An antibody Fv against translation initiation factor IF-1 2

The binder covers a patch of beta strands on translation initiation factor IF-1 2, together with the loops beside it. The strands present aliphatic side chains, a histidine, an arginine and a glutamate, while one loop contributes a tyrosine and a leucine. All structures and binding outcomes described here are computed, and none comes from an experiment.

Target sequence: MAKDDVIQMQGEVIENLPNATFRVKLENGHVVLGHISGKMRMHYIRILPGDKVTVELTPYDLSRARIVFRAK

Starting Fv: VH: QVQLQQSGPRLVRPSQTLSLTCAISGDSVTNEDYFWSWIRQSPSRGLEWLGRTYFDLGRVDDYAVSVKSRITVNPDTSRNQFTLQLNSVTPEDTALYYCARQAQKRDGMAATFGYWGQGTLVTVSS VL: QSALTQPASVSGSPGQSITISCTGTSSGGVIFSVVSWYQQHPDKAPKVLLYEVSKRPSGVSSRFSGSKSGNTASLTISGLQAEDQADYHCSSLTRMLQTVFGGGTKLTVL

Here is the predicted structure of the unmutated complex.
């Protein structure tokens, strides 16, 4: 995937869902289904409603994003 | 085959609310693969996206920054339609209004408006 | 402010090729990998001509082609025909997931 195809946005986790997925409201109000990155899973990062996160989307699927960072 | 049929008044007085309806056949307003959008067209601004509604584990709405304080896009699942409400209109809101289905995913031509309503010319005038 | 700029008008003769540009600013945040193009005849709704820069939906002539370079997308119509006389609009997403349209280009076939 080309560098200009990755959209990075800030968001807030609004709901935990099964299978390490999360409903995330993005800074523009758009809601996506977030899944945690493999790196975050390997480090056992826990994500709770209210957490501020950074996500990556592609313009080719606006309903899903990869959670790549959790802010403290 | 998907078809979008618009209805609503063509004349609205300043300060009133502009309301339009888009009836959907051949698809469902709750189809999670698509956004349901309103777009308007005027000589001075060309095509202008106003906002959309869609379902993703519940209803979600996104609005253009230019109108977000005045706009609501409502789905009506029982009638399989969606509506535009634009409050406090001025003559600057005179335009040809379209509803359109916008794909979310690459398989449906992501970000692209594949089906459009027939258009409704709305005049805002005393 | 508008994120996409198109020429107001272009013209060509039957059989010729023409190109319509769609240019953003570096600060506009437009994602050019998903630029789409729409053809609009008078009193008709726009119709998809190209998506993802250069892909044609089923039923669209191979005379229509697209490309991008930097902050510019281009629509090229080869073998110009009288029926190509229409308005042409570019569109894409911004990095804040807003949809934006260019101002439109009126093509006249002489």
């Amino acid at each position: 995937m080309a560098k200009d195809d990755v959209i990075q946005m800030q968001g807030e986790v609004i709901e935990n869902l099964p299978n390490a997925t999360f409903r995330v409201k993005l800074e523009n109000g758009h809601v996506v289904l977030g899944h945690i990155s493999g790196k975050m899973r390997m480090h056992y990062i826990r994500i709770l409603p209210g957490d501020k996160v950074t996500v990556e989307l592609t313009p080719y699927d606006l309903s899903r994003a990869r959670i790549v960072f959790r802010a403290k | 085959q998907v078809q979008l049929q618009q209805s609503g008044p063509r004349l609205v007085r300043p300060s009133q609310t502009l309301s339009l309806t888009c009836a959907i056949s051949g698809d469902s307003v709750t189809n999670e693969d698509y956004f349901w959008s309103w777009i308007r067209q005027s000589p001075s601004r060309g095509l202008e996206w106003l906002g959309r509604t869609y379902f993703d584990l519940g209803r979600v709405d996104d609005y253009a920054v230019s109108v977000k304080s005045r706009i609501t896009v409502n789905p009506d699942t029982s009638r399989n339609q969606f509506t535009l409400q634009l409050n406090s209109v001025t003559p600057e809101d005179t335009a040809l209004y379209y509803c359109a289905r916008q794909a979310q995913k690459r398989d449906g031509m992501a970000a692209t408006f594949g089906y459009w309503g027939q258009g409704t010319l709305v005049t805002v005038s005393s | 402010q508008s994120a996409l700029t198109q020429p107001a008008s272009v013209s060509g003769s039957p059989g010729q090729s023409i190109t319509i540009s769609c240019t953003g600013t570096s600060s506009g945040g437009v994602i050019f990998s998903v630029v789409s193009w729409y053809q609009q005849h008078p009193d008709k709704a726009p119709k998809v001509l190209l998506y993802e820069v250069s892909k044609r939906p089923s039923g669209v002539s191979s005379r229509f082609s697209g490309s991008k370079s930097g902050n510019t997308a281009s629509l090229t119509i080869s073998g110009l025909q009288a029926e190509d006389q229409a308005d042409y609009h570019c569109s894409s997403l911004t990095r804040m997931l807003q949809t934006v349209f260019g101002g439109g280009t009126k093509l006249t076939v002489l």

Residues are numbered sequentially along each chain, not by an antibody scheme. Binder residues carry the prefix VH or VL, and those without it belong to the target. Each step modifies the working design, the best found up to that point.

The first step puts glycine in place of VH Leu57, a CDR-H2 residue whose backbone hydrogen-bonds to Arg23. Predicted binding is essentially unchanged, and the leucine stays. Glycine only grazes Arg23, but new contacts elsewhere, including a backbone hydrogen bond between VH Gln104 and Leu62, may compensate.

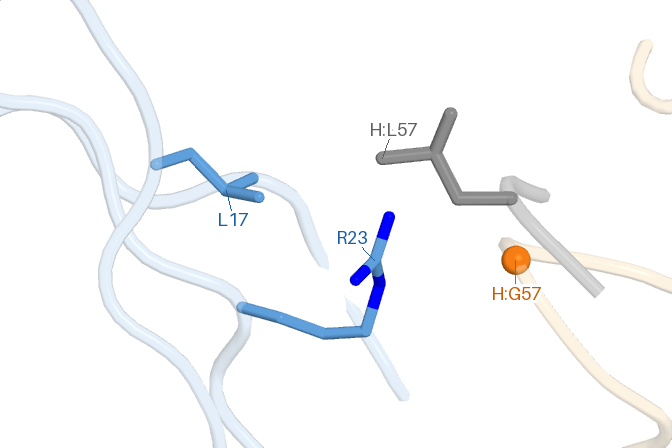
Glycine (orange) in place of VH Leu57 (gray), with target residues Leu17 and Arg23 in blue. Dashes in these pictures mark polar contacts in a single prediction; the text follows the consensus of the predictions, so the two can differ.

Next comes phenylalanine in place of VH Lys105, which lies in CDR-H3 against Asp61 and near the like charge of Arg64. The variant is predicted to bind about as well and is not kept. The ring meets His30 and Leu62, but the Fv shifts, and VH Tyr54 and VH Phe35 lose their packing on those residues. Gains and losses appear to cancel.

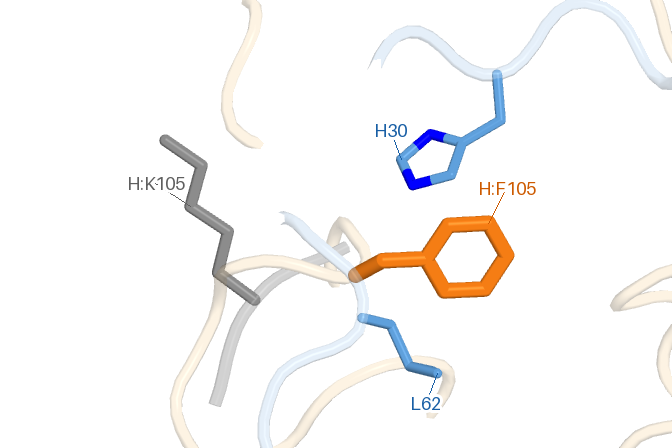
Phenylalanine in place of VH Lys105 near His30 and Leu62, with the old binder superposed on the new pose.

The third step tries phenylalanine in place of VH Leu57, the backbone partner of Arg23. Predicted binding hardly moves, so leucine remains. Packing on Arg23 replaces the hydrogen bond. With both glycine and phenylalanine tolerated, size seems to matter little here.

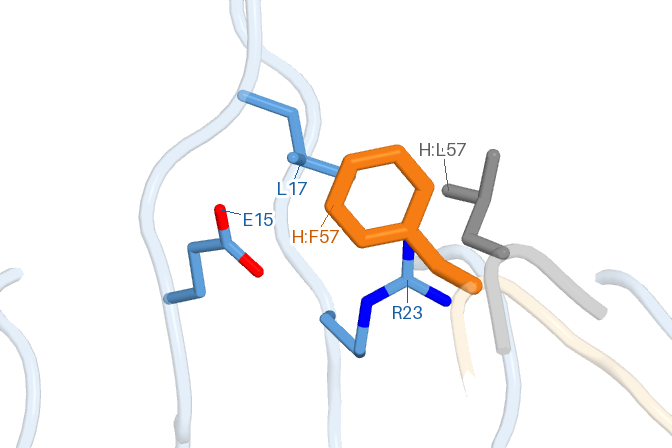
Phenylalanine in place of VH Leu57, with Glu15, Leu17 and Arg23.

The fourth step combines arginine in place of VH Tyr54, serine in place of VH Arg106 and tyrosine in place of VH Ala110. The original tyrosine, in CDR-H2, packs against His30 and hydrogen-bonds to it. The two CDR-H3 residues rest on Tyr60, with which VH Arg106 also pairs backbones. Predicted binding is weaker, and the set is discarded. No reliable pose emerges, so contacts cannot explain the loss.

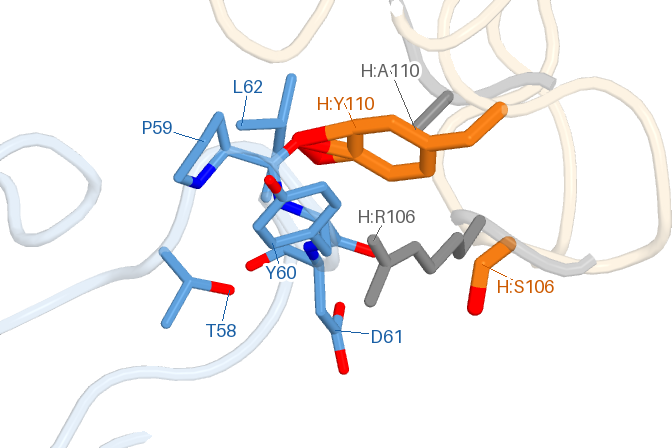
Tyrosine in place of VH Ala110 and serine in place of VH Arg106, with the target from Thr58 to Leu62.

In the fifth step, arginine stands in place of VL Ile31, which touches Ile7 and Pro59 from CDR-L1, and valine in place of VL Leu97, which touches Met9 and His30 from CDR-L3. The pair is predicted to bind much more weakly and is dropped. The Fv cannot be placed with confidence, though a poorer fit at either largely nonpolar site is plausible.

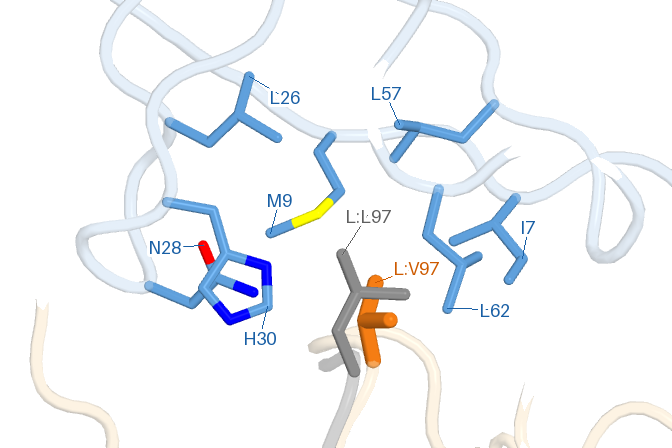
Valine in place of VL Leu97, with target residues including Met9, His30 and Leu57.

The sixth step puts histidine in place of VH Gln104, tryptophan in place of VL Val34 and asparagine in place of VL Leu97. The glutamine skims the loop from Tyr60 to Ser63, the valine sits on Pro59 and Tyr60, and the leucine on Met9 and His30. Predicted binding is greatly reduced, and none is retained. Without a dependable pose, crowding by tryptophan and lost nonpolar contact at asparagine remain conjectures.

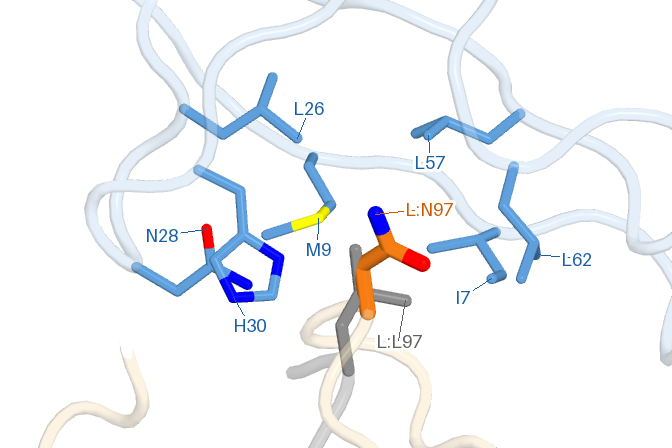
Asparagine in place of VL Leu97, with target residues including Met9, His30 and Leu62.

The seventh step sets leucine in place of VH Asp56, a CDR-H2 residue only loosely in touch with Arg23, Val31, Val32, Leu33 and Ser63. Predicted binding is stronger, and this becomes the working design. Leucine settles onto Val31, Val32 and Leu33, and VH Gln104 gains a backbone hydrogen bond with Leu62. This aliphatic strand probably suits a hydrocarbon better than a carboxylate, which is costly to strip of water.

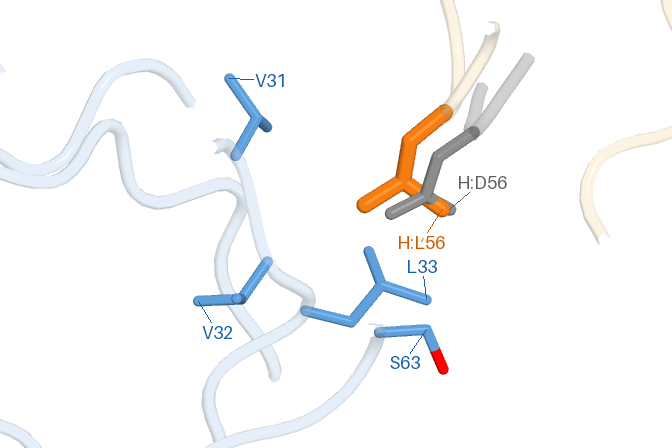
Leucine in place of VH Asp56, with Val31, Val32, Leu33 and Ser63.

The eighth step brings aspartate in place of VH Gly58, which has no lasting target contact, and lysine in place of VH Gln104, now paired with the Leu62 backbone. The variant is predicted to bind much more tightly, and both substitutions are carried forward. Aspartate forms a salt bridge with Arg23, while lysine preserves the backbone pairing. The bridge may outweigh both the nearby like charge of Glu15 and the loss of the bond from VH Leu57 to Arg23, but neither substitution is tested alone.

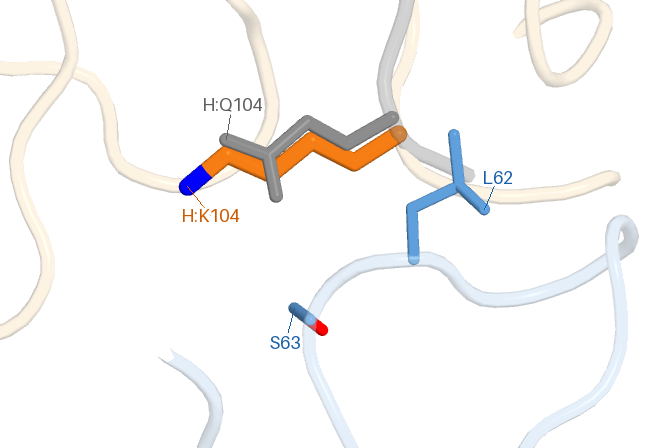
Lysine in place of VH Gln104, with Leu62 and Ser63.

The ninth step pairs phenylalanine in place of VH Tyr54 with glycine in place of VH Arg106. The tyrosine by now hydrogen-bonds to the Val31 backbone as well as His30, and the arginine lies against Tyr60. Predicted binding is far weaker, so the working design stands. Phenylalanine still packs against His30 but, lacking a hydroxyl, makes neither hydrogen bond. Glycine keeps the backbone bond to Tyr60 but loses the packing. Either loss could be responsible.

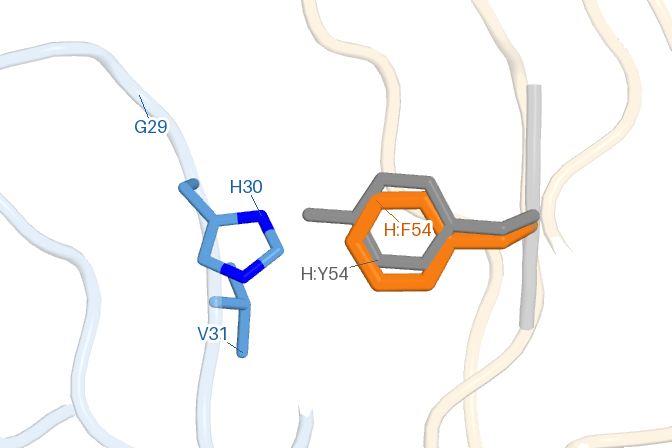
Phenylalanine in place of VH Tyr54, with Gly29, His30 and Val31.

In CDR-L1, the tenth step puts leucine in place of VL Ile31, which contacts Ile7 and Pro59, and tryptophan in place of VL Ser33, which hydrogen-bonds to Asp5 and Tyr60. Predicted binding is reduced, and the pair is set aside. Leucine holds only Ile7, tryptophan spreads over Asp4, Asp5, Pro59 and Tyr60 without the serine's bonds, and VL Arg95 releases the Val6 backbone. The broader packing apparently fails to repay these losses.

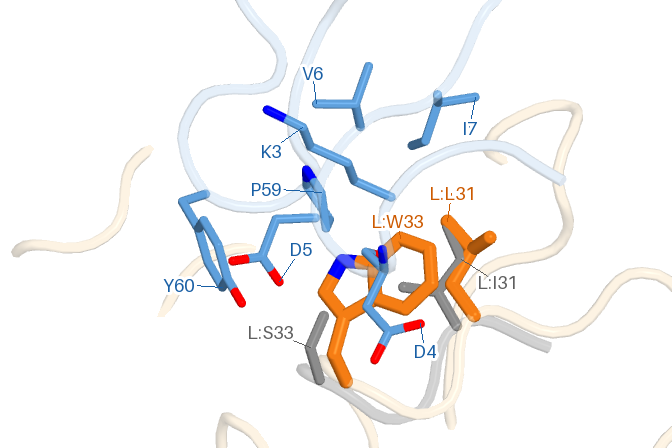
Tryptophan in place of VL Ser33 and leucine in place of VL Ile31, with Lys3 to Ile7, Pro59 and Tyr60.

The eleventh step has phenylalanine in place of VH Tyr54, arginine in place of VL Phe32 and isoleucine in place of VL Val34. The tyrosine engages His30 and Val31, the valine Pro59 and Tyr60, and VL Phe32 nothing consistently. Predicted binding is sharply reduced, and the variant is rejected. Arginine merely brushes Asp4 and isoleucine keeps the valine's contacts, so suspicion falls on the tyrosine's missing hydrogen bonds.

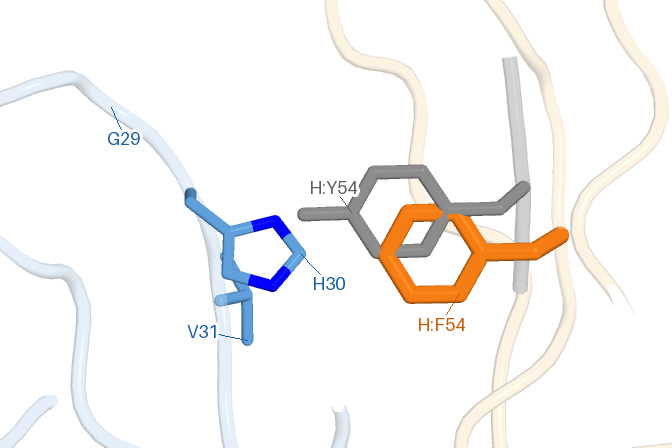
Phenylalanine in place of VH Tyr54, beside Gly29, His30 and Val31.

The twelfth step isolates isoleucine in place of VL Val34, on Pro59 and Tyr60. Predicted binding is about the same, and valine stays. The extra carbon leaves those contacts intact, suggesting that the preceding loss arises from the other substitutions.

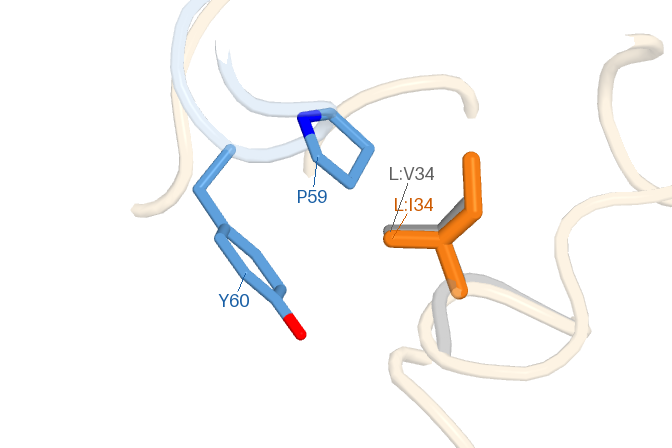
Isoleucine in place of VL Val34, with Pro59 and Tyr60.

The thirteenth step introduces glutamate in place of VH Lys104, aspartate in place of VL Glu52 and threonine in place of VL Met96. The lysine pairs with the Leu62 backbone, and VL Glu52 leans on Tyr60. The methionine covers Met9, Glu27 and Asn28, its backbone hydrogen-bonding to Asn28. This combination is predicted to bind far more weakly and is abandoned. Its pose is too uncertain to separate the charge reversal from the shortened side chains.

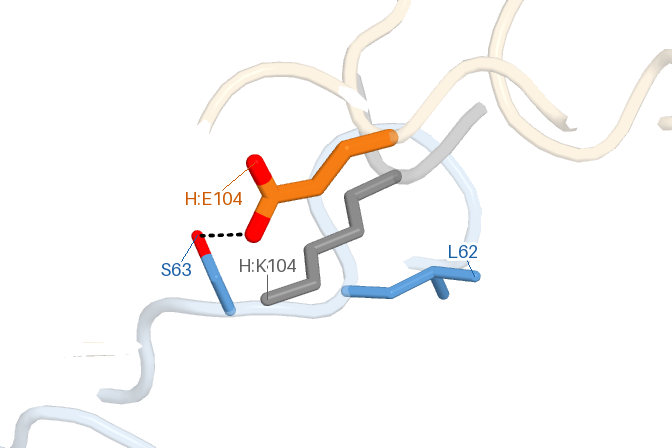
Glutamate in place of VH Lys104, with Leu62 and Ser63.

The fourteenth step is a single substitution, asparagine in place of VH Tyr54, the partner of His30 and Val31. Predicted binding is much weaker, and tyrosine is kept. Asparagine makes no persistent contact. Although it can form hydrogen bonds, it is probably too short to reach, and it has no ring to lay against the histidine.

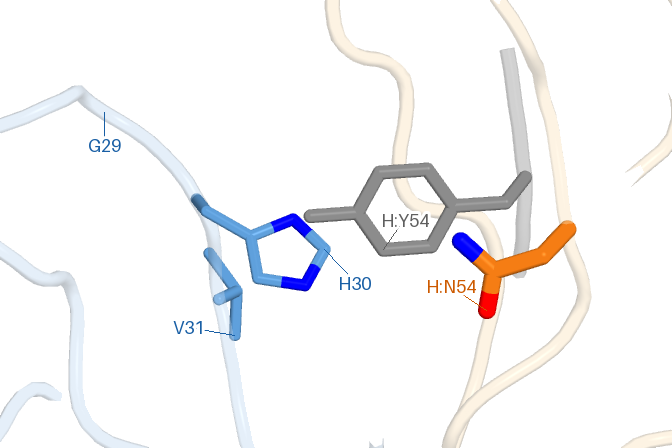
Asparagine in place of VH Tyr54, with Gly29, His30 and Val31.

The fifteenth step puts glycine in place of both VH Tyr54 and VL Ser33, and asparagine in place of VL Phe32. The tyrosine bonds to His30 and Val31, the serine to Asp5 and Tyr60, and the phenylalanine has no regular partner. Predicted binding is greatly reduced, and nothing is adopted. The new residues make glancing contact at most, while VL Ile31 leaves Ile7 and Pro59 and VL Arg95 leaves Val6. Removing the tyrosine might suffice, though the loosened CDR-L1 may contribute.

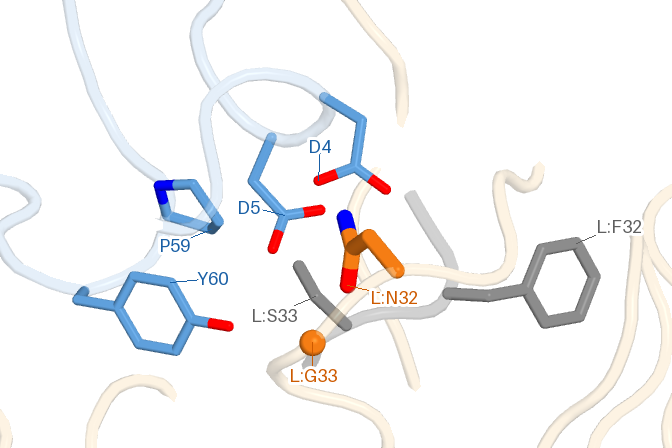
Glycine in place of VL Ser33 and asparagine in place of VL Phe32, with Asp4, Asp5, Pro59 and Tyr60.

The sixteenth step joins arginine in place of VH Lys104, at the Leu62 backbone, with glycine in place of VL Leu97, on Met9 and His30. Predicted binding is far weaker, leaving the working design as it is. No trustworthy pose is available. Since arginine conserves the charge, removal of the leucine side chain seems the likelier cause.

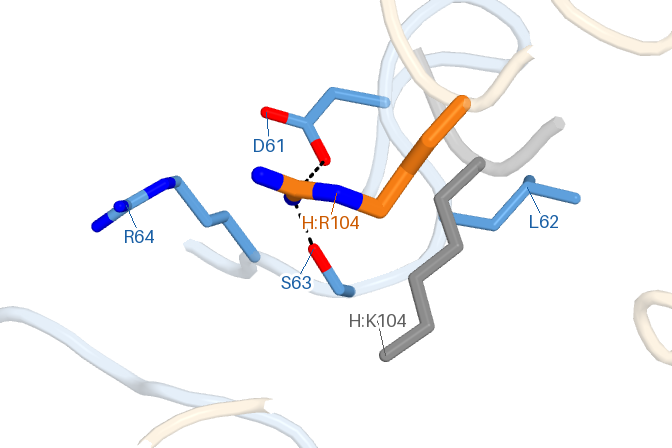
Arginine in place of VH Lys104, with Asp61, Leu62, Ser63 and Arg64.

The seventeenth step puts glycine in place of VH Leu57, alanine in place of VH Val60 and tryptophan in place of VL Met96. The leucine now rests on Leu17 and Arg23, the valine on Val31, and the methionine on Met9, Glu27 and Asn28. Predicted binding is improved, and all three enter the working design. Glycine scarcely reaches Arg23, alanine still meets Val31, and tryptophan keeps the backbone bond to Asn28 without the methionine's packing. These contacts do not explain the gain, and no one substitution can be credited.

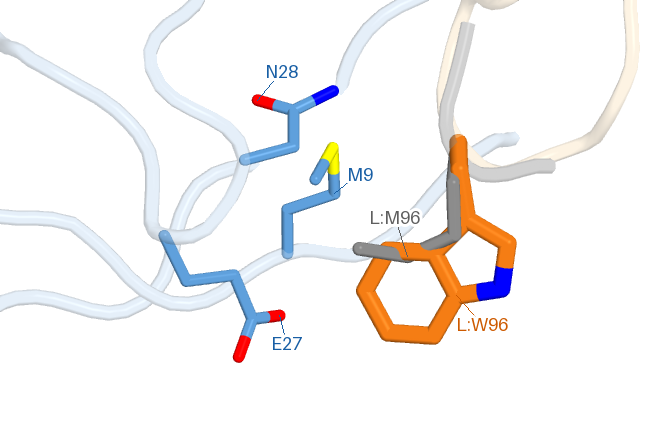
Tryptophan in place of VL Met96, with Met9, Glu27 and Asn28.

This design is the best overall, with a confidently modelled interface and predicted binding far stronger than at the start. It carries VH Leu56, VH Gly57, VH Asp58, VH Ala60, VH Lys104 and VL Trp96.

Final Fv: VH: QVQLQQSGPRLVRPSQTLSLTCAISGDSVTNEDYFWSWIRQSPSRGLEWLGRTYFLGDRADDYAVSVKSRITVNPDTSRNQFTLQLNSVTPEDTALYYCARQAKKRDGMAATFGYWGQGTLVTVSS VL: QSALTQPASVSGSPGQSITISCTGTSSGGVIFSVVSWYQQHPDKAPKVLLYEVSKRPSGVSSRFSGSKSGNTASLTISGLQAEDQADYHCSSLTRWLQTVFGGGTKLTVL

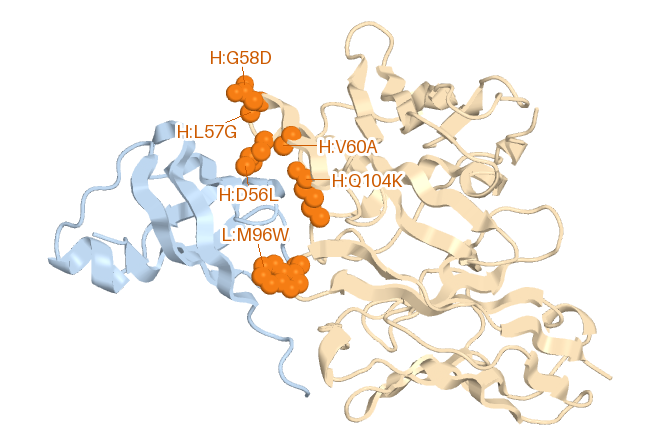
The final complex, with the target pale blue, the binder pale orange and side chains that differ from the start as orange spheres.

On the target's strands, the predictions favor tyrosine at VH 54, offering a ring to His30 and a hydroxyl to His30 and the Val31 backbone. They also favor leucine over aspartate at VH 56, against Val31 to Leu33. An aspartate at VH 58 facing Arg23 is favored jointly with lysine at VH 104, as are small residues at VH 57 and VH 60 jointly with tryptophan at VL 96. VH Phe35, VH Asp62 and VL Leu97 complete the surroundings of His30.

On the loop from Pro59 to Leu62, the favored design pairs backbones through VH 104 and VH 106, hydrogen-bonds through a small serine at VL 33, and packs with isoleucine at VL 31 and valine or isoleucine at VL 34. The clearest thing to avoid is replacing VH Tyr54. On the evidence of combined substitutions only, the predictions also disfavor a smaller or polar residue at VL 97, a trimmed side chain at VH 106 and loss of the serine at VL 33.